# Mutating a helical minibinder against a YopX domain protein

A phenylalanine on a loop, next to an isoleucine, gives this site on a YopX protein domain-containing protein a distinctive greasy patch, with further aromatic and acidic residues nearby. The structures and binding outcomes described here were all computed, and none was checked by experiment.

Target sequence: MKTVVLYKWENLQAVEGWHARKGFSFEYCGEYGIIDCCEGKEYVLPEGYELSETIFGETAIFDNEGYYCFIEDHRGLPLLRSTRNDGIVIKEVA

Starting binder, 92 residues: GPTFKSEEEFEEFLKKKRKINIKKIKLLIKIMEELAEEGKIDKQEAERVIREVRGFLEKGLVKDAMRELANFAYRNRDVFDPYKDAVNNVSQ

The two are predicted to dock like this:
């Protein structure tokens, strides 16, 4: 069983200033300057999906056809979707 | 990762990153053209992807261009992996 650790995406707006100095990691989120104040949670990676690194050095998930997947917050559940499929809500490891 | 004291500093960082990313895209297009000419990747598919990437760049959609290249490079990773360092060393 393959898994991935996901950090929830958060807006970089901060009251009274930007607090991007510590307490987050960009590696698991793959976006610039996103502040992730949430503890990382482990999710089941569906069969055929692969956690890898893009040619640009970004951590990403690829589907079984080799297409980049997005992680979306589907009402509190991460939706793993690519341009080639409608997406799969991935389950947290109990 | 980088830290910022203001929204202005973060926005300036993104502008610099965007310029570097455009340079990386252009380098990858050149690499794709060379690999296709050498017969190491499919020439017709490479030309289609390059057209799509250039179309995204003309619209200012740098992230979409990068995603298309990431898809193509991943599907051809045995020939693109040796170029990871060259792409990631692009700067200023």
């Amino acid at each position: 069983m393959k898994t991935v650790v996901l950090y929830k995406w958060e807006n970089l707006q901060a009251v009274e200033g930007w607090h991007a100095r510590k307490g987050f990691s960009f590696e698991y989120c793959g976006e610039y300057g996103i502040i992730d104040c949430c503890e990382g949670k482990e999710y089941v990676l569906p069969e055929g999906y692969e956690l890898s690194e893009t040619i640009f050095g970004e951590t990403a998930i690829f589907d079984n056809e080799g297409y980049y997947c997005f992680i979306e917050d589907h009402r509190g559940l991460p939706l793993l979707r690519s341009t080639r499929n409608d997406g799969i809500v991935i389950k947290e490891v109990a | 990762g980088p830290t910022f004291k203001s929204e202005e500093e973060f926005e300036e960082f993104l502008k610099k990153k965007r310029k570097i990313n455009i340079k990386k895209i252009k380098l990858l297009i050149k690499i794709m053209e060379e690999l296709a000419e050498e017969g190491k990747i499919d020439k017709q598919e490479a030309e289609r992807v390059i057209r799509e990437v250039r179309g995204f760049l003309e619209k200012g959609l740098v992230k979409d261009a990068m995603r298309e290249l990431a898809n193509f490079a991943y599907r051809n990773r045995d020939v693109f992996d040796p170029y990871k360092d060259a792409v990631n060393n692009v700067s200023q």

Initially, binder K24 and L28 in helix 1 and M66, L69, A73, K84 and V87 in helix 3 surrounded target I55 and F56. Binder R67, N71, Y74 and R75 met the aromatic stretch from target F62 to F70, while F10, L14 and K17 lay against target Y32. Each mutant was made from, and compared with, the best design so far. All mutations are in the binder.

## R67F and A73I

This mutant was predicted to bind more weakly. In helix 3, R67 had rested on target F70, whereas the phenylalanine met W18 and Y68. I73 kept alanine's contact with target I55, but the binder moved and its V87 slid from F56 to I55. The branched isoleucine may have crowded a close fit. Both mutations were dropped.

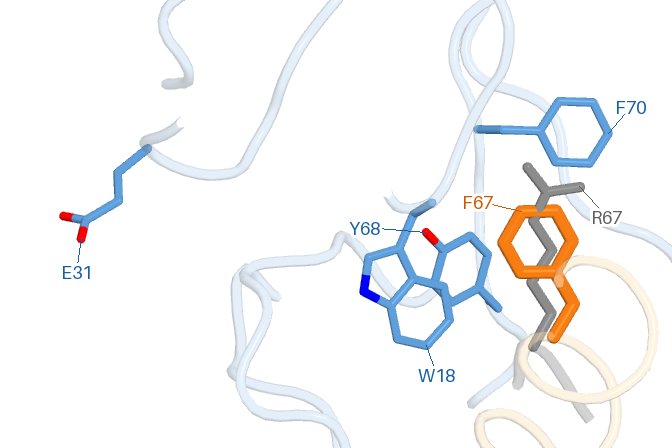
R67F near target W18, Y68 and F70, with the old side chain gray, the new one orange and target residues blue. Each close-up shows one of several predicted models, with close polar atoms joined by dashes; some don't hold up in repeat predictions, and the text doesn't count them.

## R67Q and R75E

The pair was predicted to impair binding severely and was discarded. Q67 gave up target F70 and only grazed T83, while E75 lost arginine's hold on target Y67. Arginine can lie flat against aromatic rings, and adding negative charge may also have suited this acidic surface poorly.

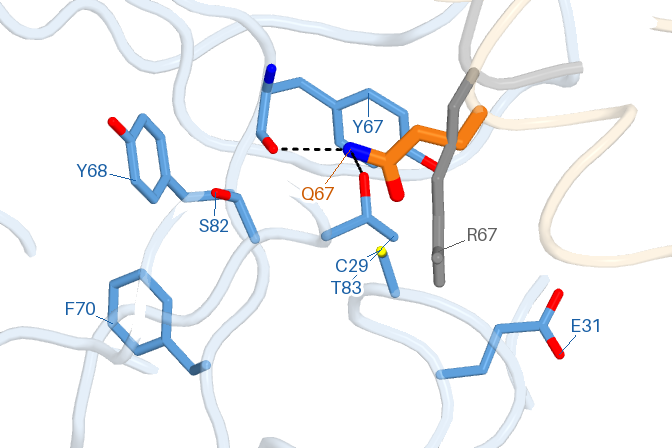
R67Q with target Y67, Y68, F70 and T83.

## T3D and K17V

Predicted binding was essentially unchanged, and neither mutation was kept. Loop position 3 had no lasting target contact in either form. In helix 1, V17 lost lysine's contact with target Y32, as did binder F10, suggesting that this patch contributed little.

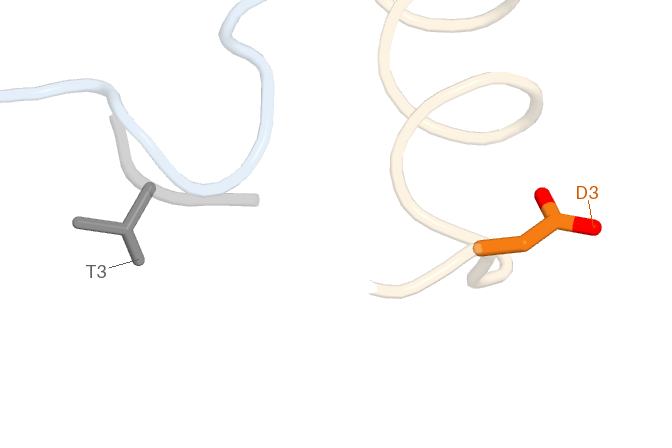
T3D, with the old binder laid onto the new pose and no target residue close enough to draw.

## F10Q and Y83M

The modelled interaction became much weaker, so both were rejected. Position 10 in helix 1 moved from target Y32 to W18, position 83 in helix 3 still only brushed I55, and binder V87 lost target F56. Removing two aromatic rings may have loosened the binder's own packing.

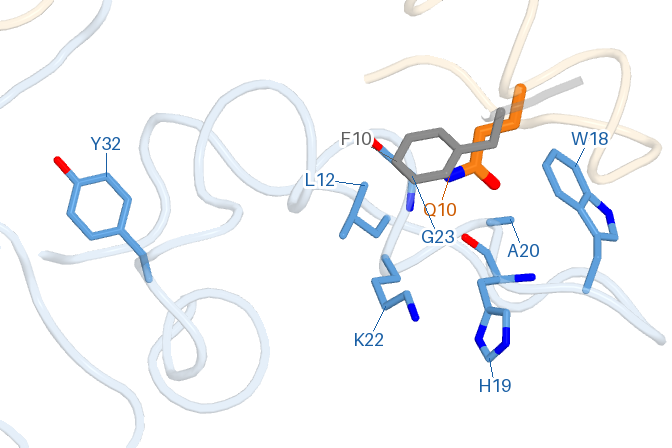
F10Q with target W18 and Y32.

## K17Y and L28F

These mutations were predicted to diminish binding greatly and were not retained. Y17 exchanged target Y32 for a hydrogen bond to E58. Also in helix 1, L28 had touched both target I55 and F56, but F28 reached only I55, and binder V87 lost F56 too. The rigid ring may have fitted this loop less well than leucine.

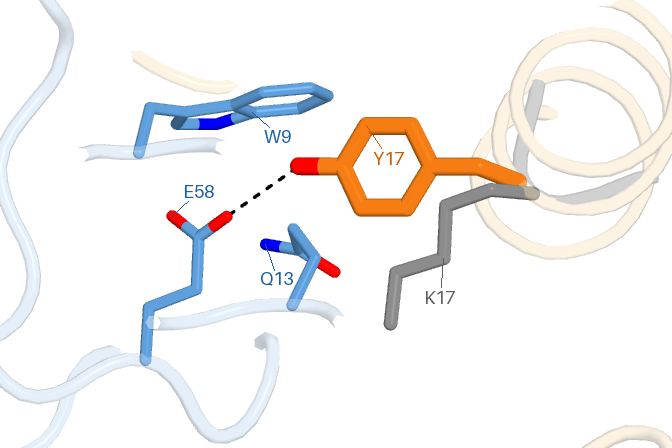
K17Y with target W9, Q13 and E58, the old binder laid onto the new pose.

## F13E and N71L

This mutant was predicted to bind far more weakly and was abandoned. No reliable complex emerged, so only the old contacts offer clues. F13 in helix 1 had scarcely reached target Y32. N71 in helix 3 had lain against target Y67 and hydrogen-bonded to the Y68 backbone, a bond that leucine's side chain cannot form.

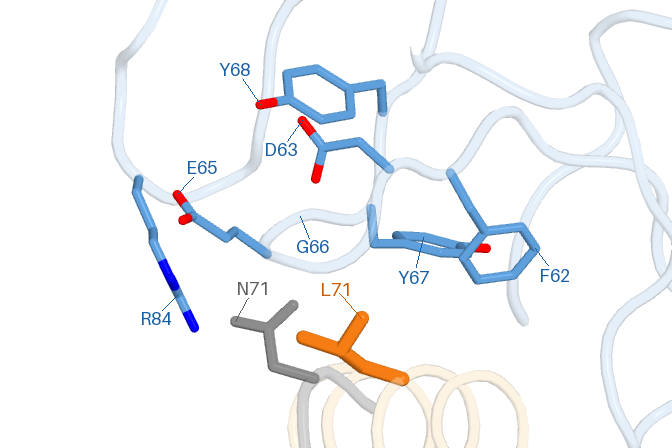
N71L with target F62, Y67 and Y68.

## K5G and M66R

The pair left predicted binding about the same and was not adopted. Loop position 5 remained without a stable contact. In helix 3, R66 preserved methionine's packing against target F56 and added a salt bridge to E58, but binder R67 lost target F70 and F10 lost Y32. Gains and losses may have cancelled.

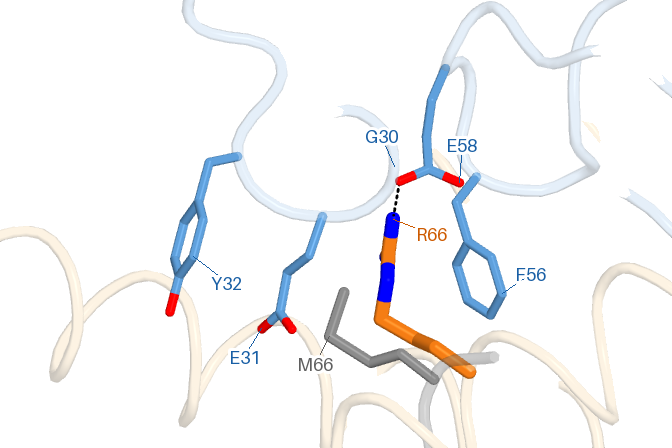
M66R with target F56 and E58.

## P2Y and F80W

These changes were predicted to weaken binding sharply and were set aside. Loop position 2 held no target residue before or after. In helix 3, W80 pressed against target I55, which F80 had only skimmed, and the binder shifted. The contacts do not explain so large a loss.

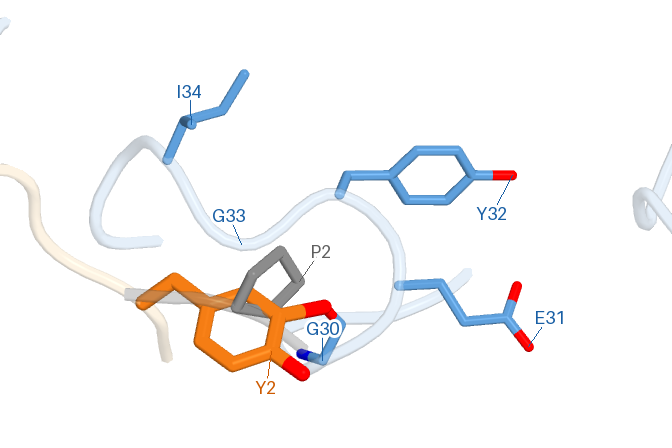
P2Y with target E31, Y32 and I34, the old binder laid onto the new pose.

## P2V and K84L

The modelled interaction grew far weaker, and neither mutation was kept. The binder could not be placed with confidence. P2 had lacked stable contacts, whereas K84 in helix 3 had touched target I55 and bound E53 through a salt bridge and a backbone hydrogen bond. Leucine cannot make those polar links, although the pair does not establish the cause.

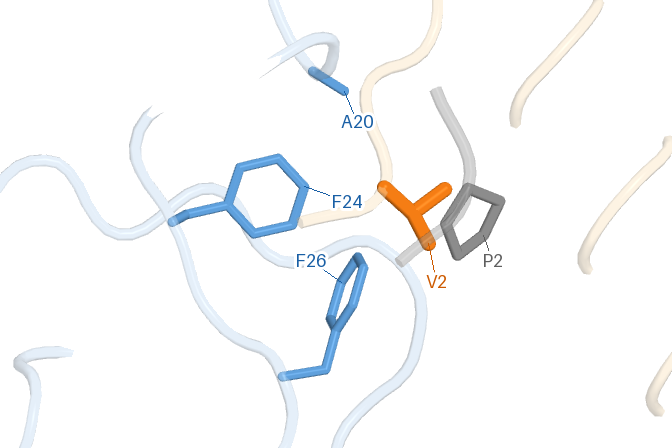
P2V with target A20, F24 and F26, the mutant laid onto the earlier pose.

## K17Y and N21W

This combination was predicted to impair binding and was dropped. Y17 again traded target Y32 for a hydrogen bond to E58. W21, replacing an unengaged asparagine in helix 1, lay against target F56 and E58. The binder shifted, and the added contacts offer no clear reason for the decline.

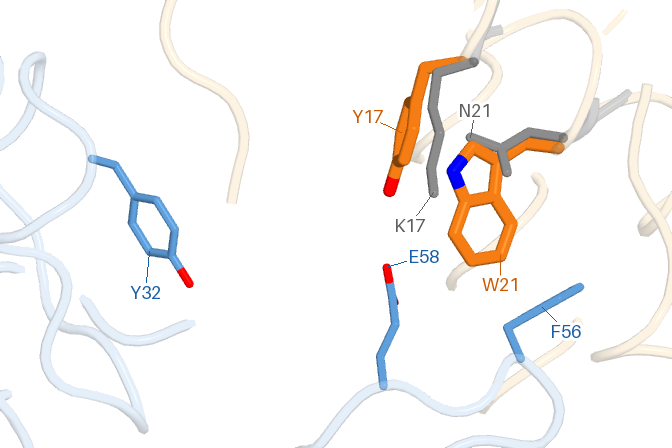
K17Y and N21W with target Y32, F56 and E58.

## N71S and K84M

This mutant was predicted to bind more tightly and became the best design so far. The smaller S71 retained both the contact with target Y67 and the hydrogen bond to the Y68 backbone. M84 kept target I55 but gave up E53, so losing that salt bridge alone is unlikely to explain the K84L result. Unbranched methionine may adapt to I55 better than leucine, though either mutation could account for the gain. It came despite binder Y74 losing its hydrogen bond to target E50, and binder R48 approaching the like-charged target R84.

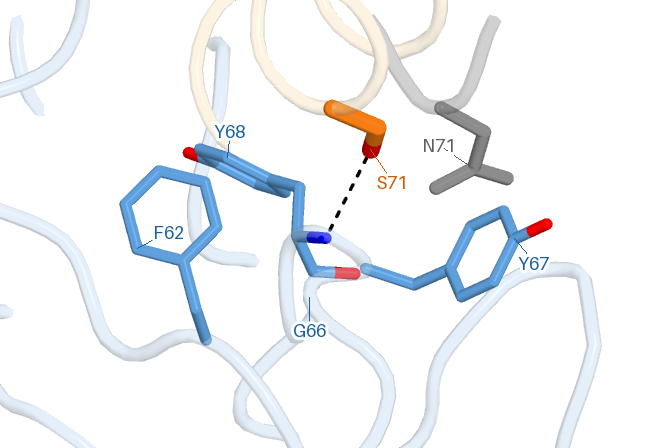
N71S with target F62, G66, Y67 and Y68.

## K5A and A73M

The two mutations were predicted to diminish binding steeply and were discarded. A5 lost a faint contact with target W18, while M73 still met I55. The binder moved, bringing its N21 and I25 onto target F56 and taking V87 off it. As with A73I, extra bulk here may have disturbed a snug fit.

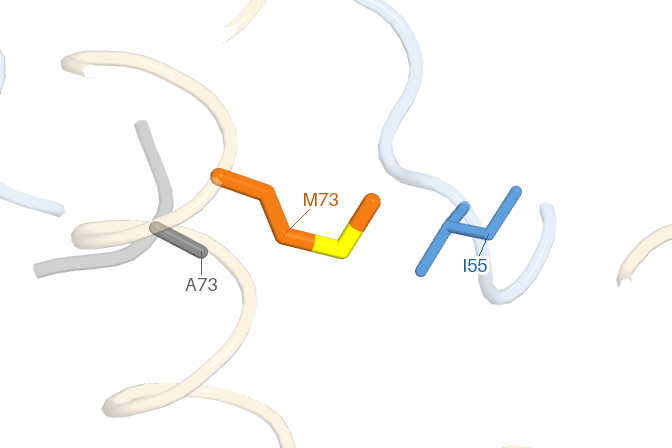
A73M beside target I55.

## A70V and S71D

Binding was predicted to be much weaker, and both were rejected. A70 had touched target T54, and valine additionally reached F56, F62 and Y68, but binder V87 lost F56. D71 kept serine's contacts. Valine may have wedged the helix out of position, or aspartate's charge may have been costly in this aromatic setting.

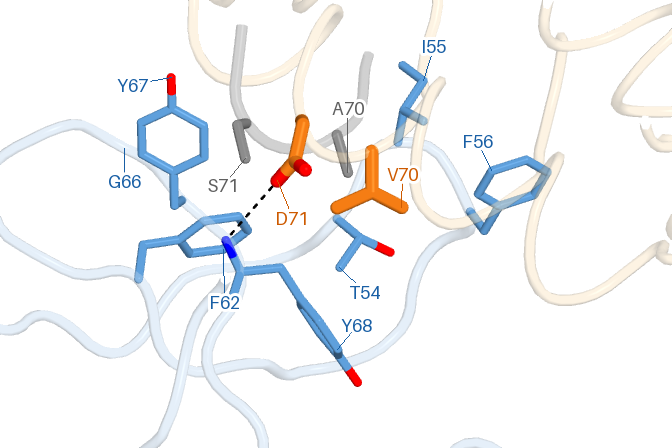
A70V and S71D with target T54, F56, F62, Y67 and Y68.

## Y74I and R75Y

This pair was predicted to weaken binding drastically and was not carried forward. No dependable binding mode was found. In helix 3, Y74 had covered target F62 and G66, and R75 had covered G66 and Y67. Isoleucine lacks tyrosine's flat face, and tyrosine lacks arginine's charge and flexibility, so either could have mattered.

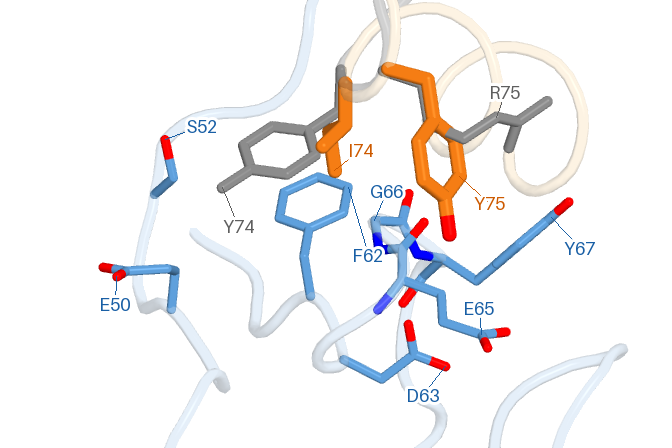
Y74I and R75Y with target F62, G66 and Y67, the mutant laid onto the earlier pose.

## K63R and R67A

These helix 3 mutations were predicted to boost binding, giving a new best design so far. K63 had touched target E27, whereas R63 lay against F70. A67 kept both of arginine's partners, target Y68 and F70, and binder A70 gained Y68. Alanine may have let the helix settle closer while R63 covered F70, but neither mutation was tested alone.

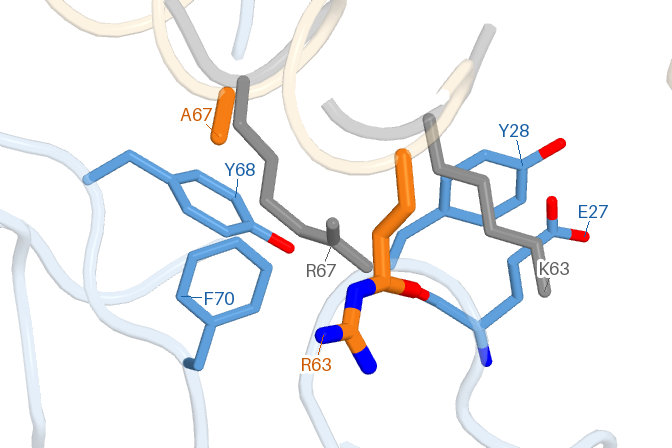
K63R and R67A with target E27, Y68 and F70.

## S71P and F80L

The modelled interaction became far weaker, and the mutant was dropped. Its position on the target was uncertain. Proline tends to kink a helix and lacks the hydroxyl that serine offered the target Y68 backbone. F80 had hardly touched target I55, but may have supported the binder's fold.

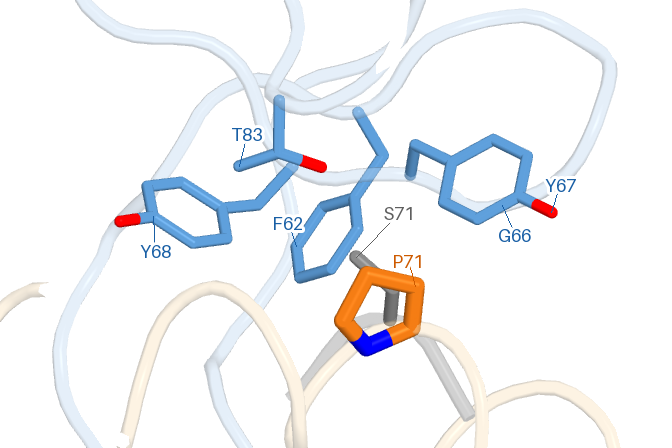
S71P with target G66, Y67 and Y68.

## E68Q and S71R

This mutant was predicted to bind much more weakly and was rejected. Again no reliable complex emerged. E68 in helix 3 had only brushed target T83, while S71 had fitted against target Y67 and the Y68 backbone. Arginine was plausibly too large for that spot.

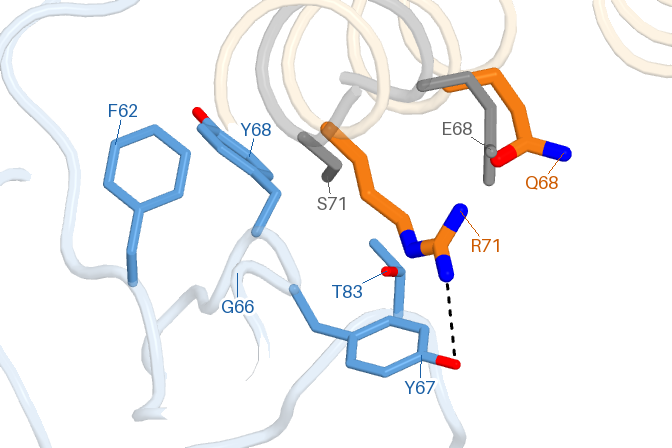
S71R and E68Q with target Y67, Y68 and T83.

## What the predictions favor

The best design overall carried K63R, R67A, N71S and K84M. It was predicted to bind far more tightly than the starting binder, with a confidently modelled interface that included a salt bridge from binder E11 to target R21.

Final sequence: GPTFKSEEEFEEFLKKKRKINIKKIKLLIKIMEELAEEGKIDKQEAERVIREVRGFLEKGLVRDAMAELASFAYRNRDVFDPYMDAVNNVSQ

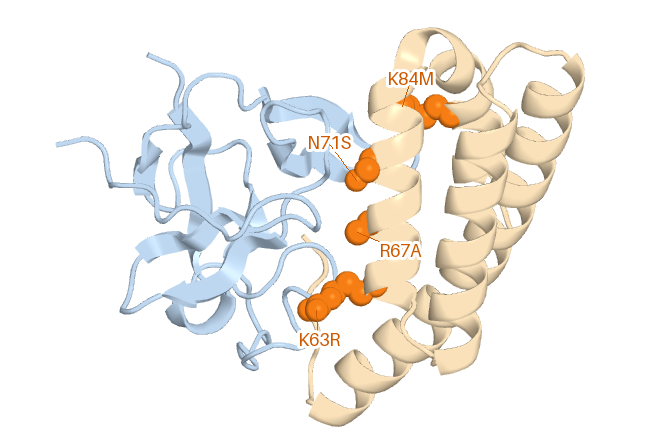
The final complex, with the target pale blue, the binder pale orange and the changed side chains as orange spheres.

The predictions favor enclosing target I55 and F56 with aliphatic groups: binder L28, M66, L69, M84, V87 and the stem of K24. Every mutant recorded as losing the contact between V87 and F56 was predicted to bind more weakly.

Along helix 3, they favor alanine at 67, 70 and 73 and a small, neutral hydrogen-bonding residue at 71, facing the target Y68 backbone. Larger side chains flank these, with binder Y74 against target F62, R75 against Y67 and R63 against F70. Because mutations came in pairs, these preferences remain inferences.

They argue against added bulk at 70 or 73, against leucine, proline or charge at 71, and against replacing the binder's aromatic residues at 74, 80 and 83. Contacts with target Y32 and polar bonds to E50 and E53 appeared dispensable, and extra contacts alone did not ensure tighter predicted binding.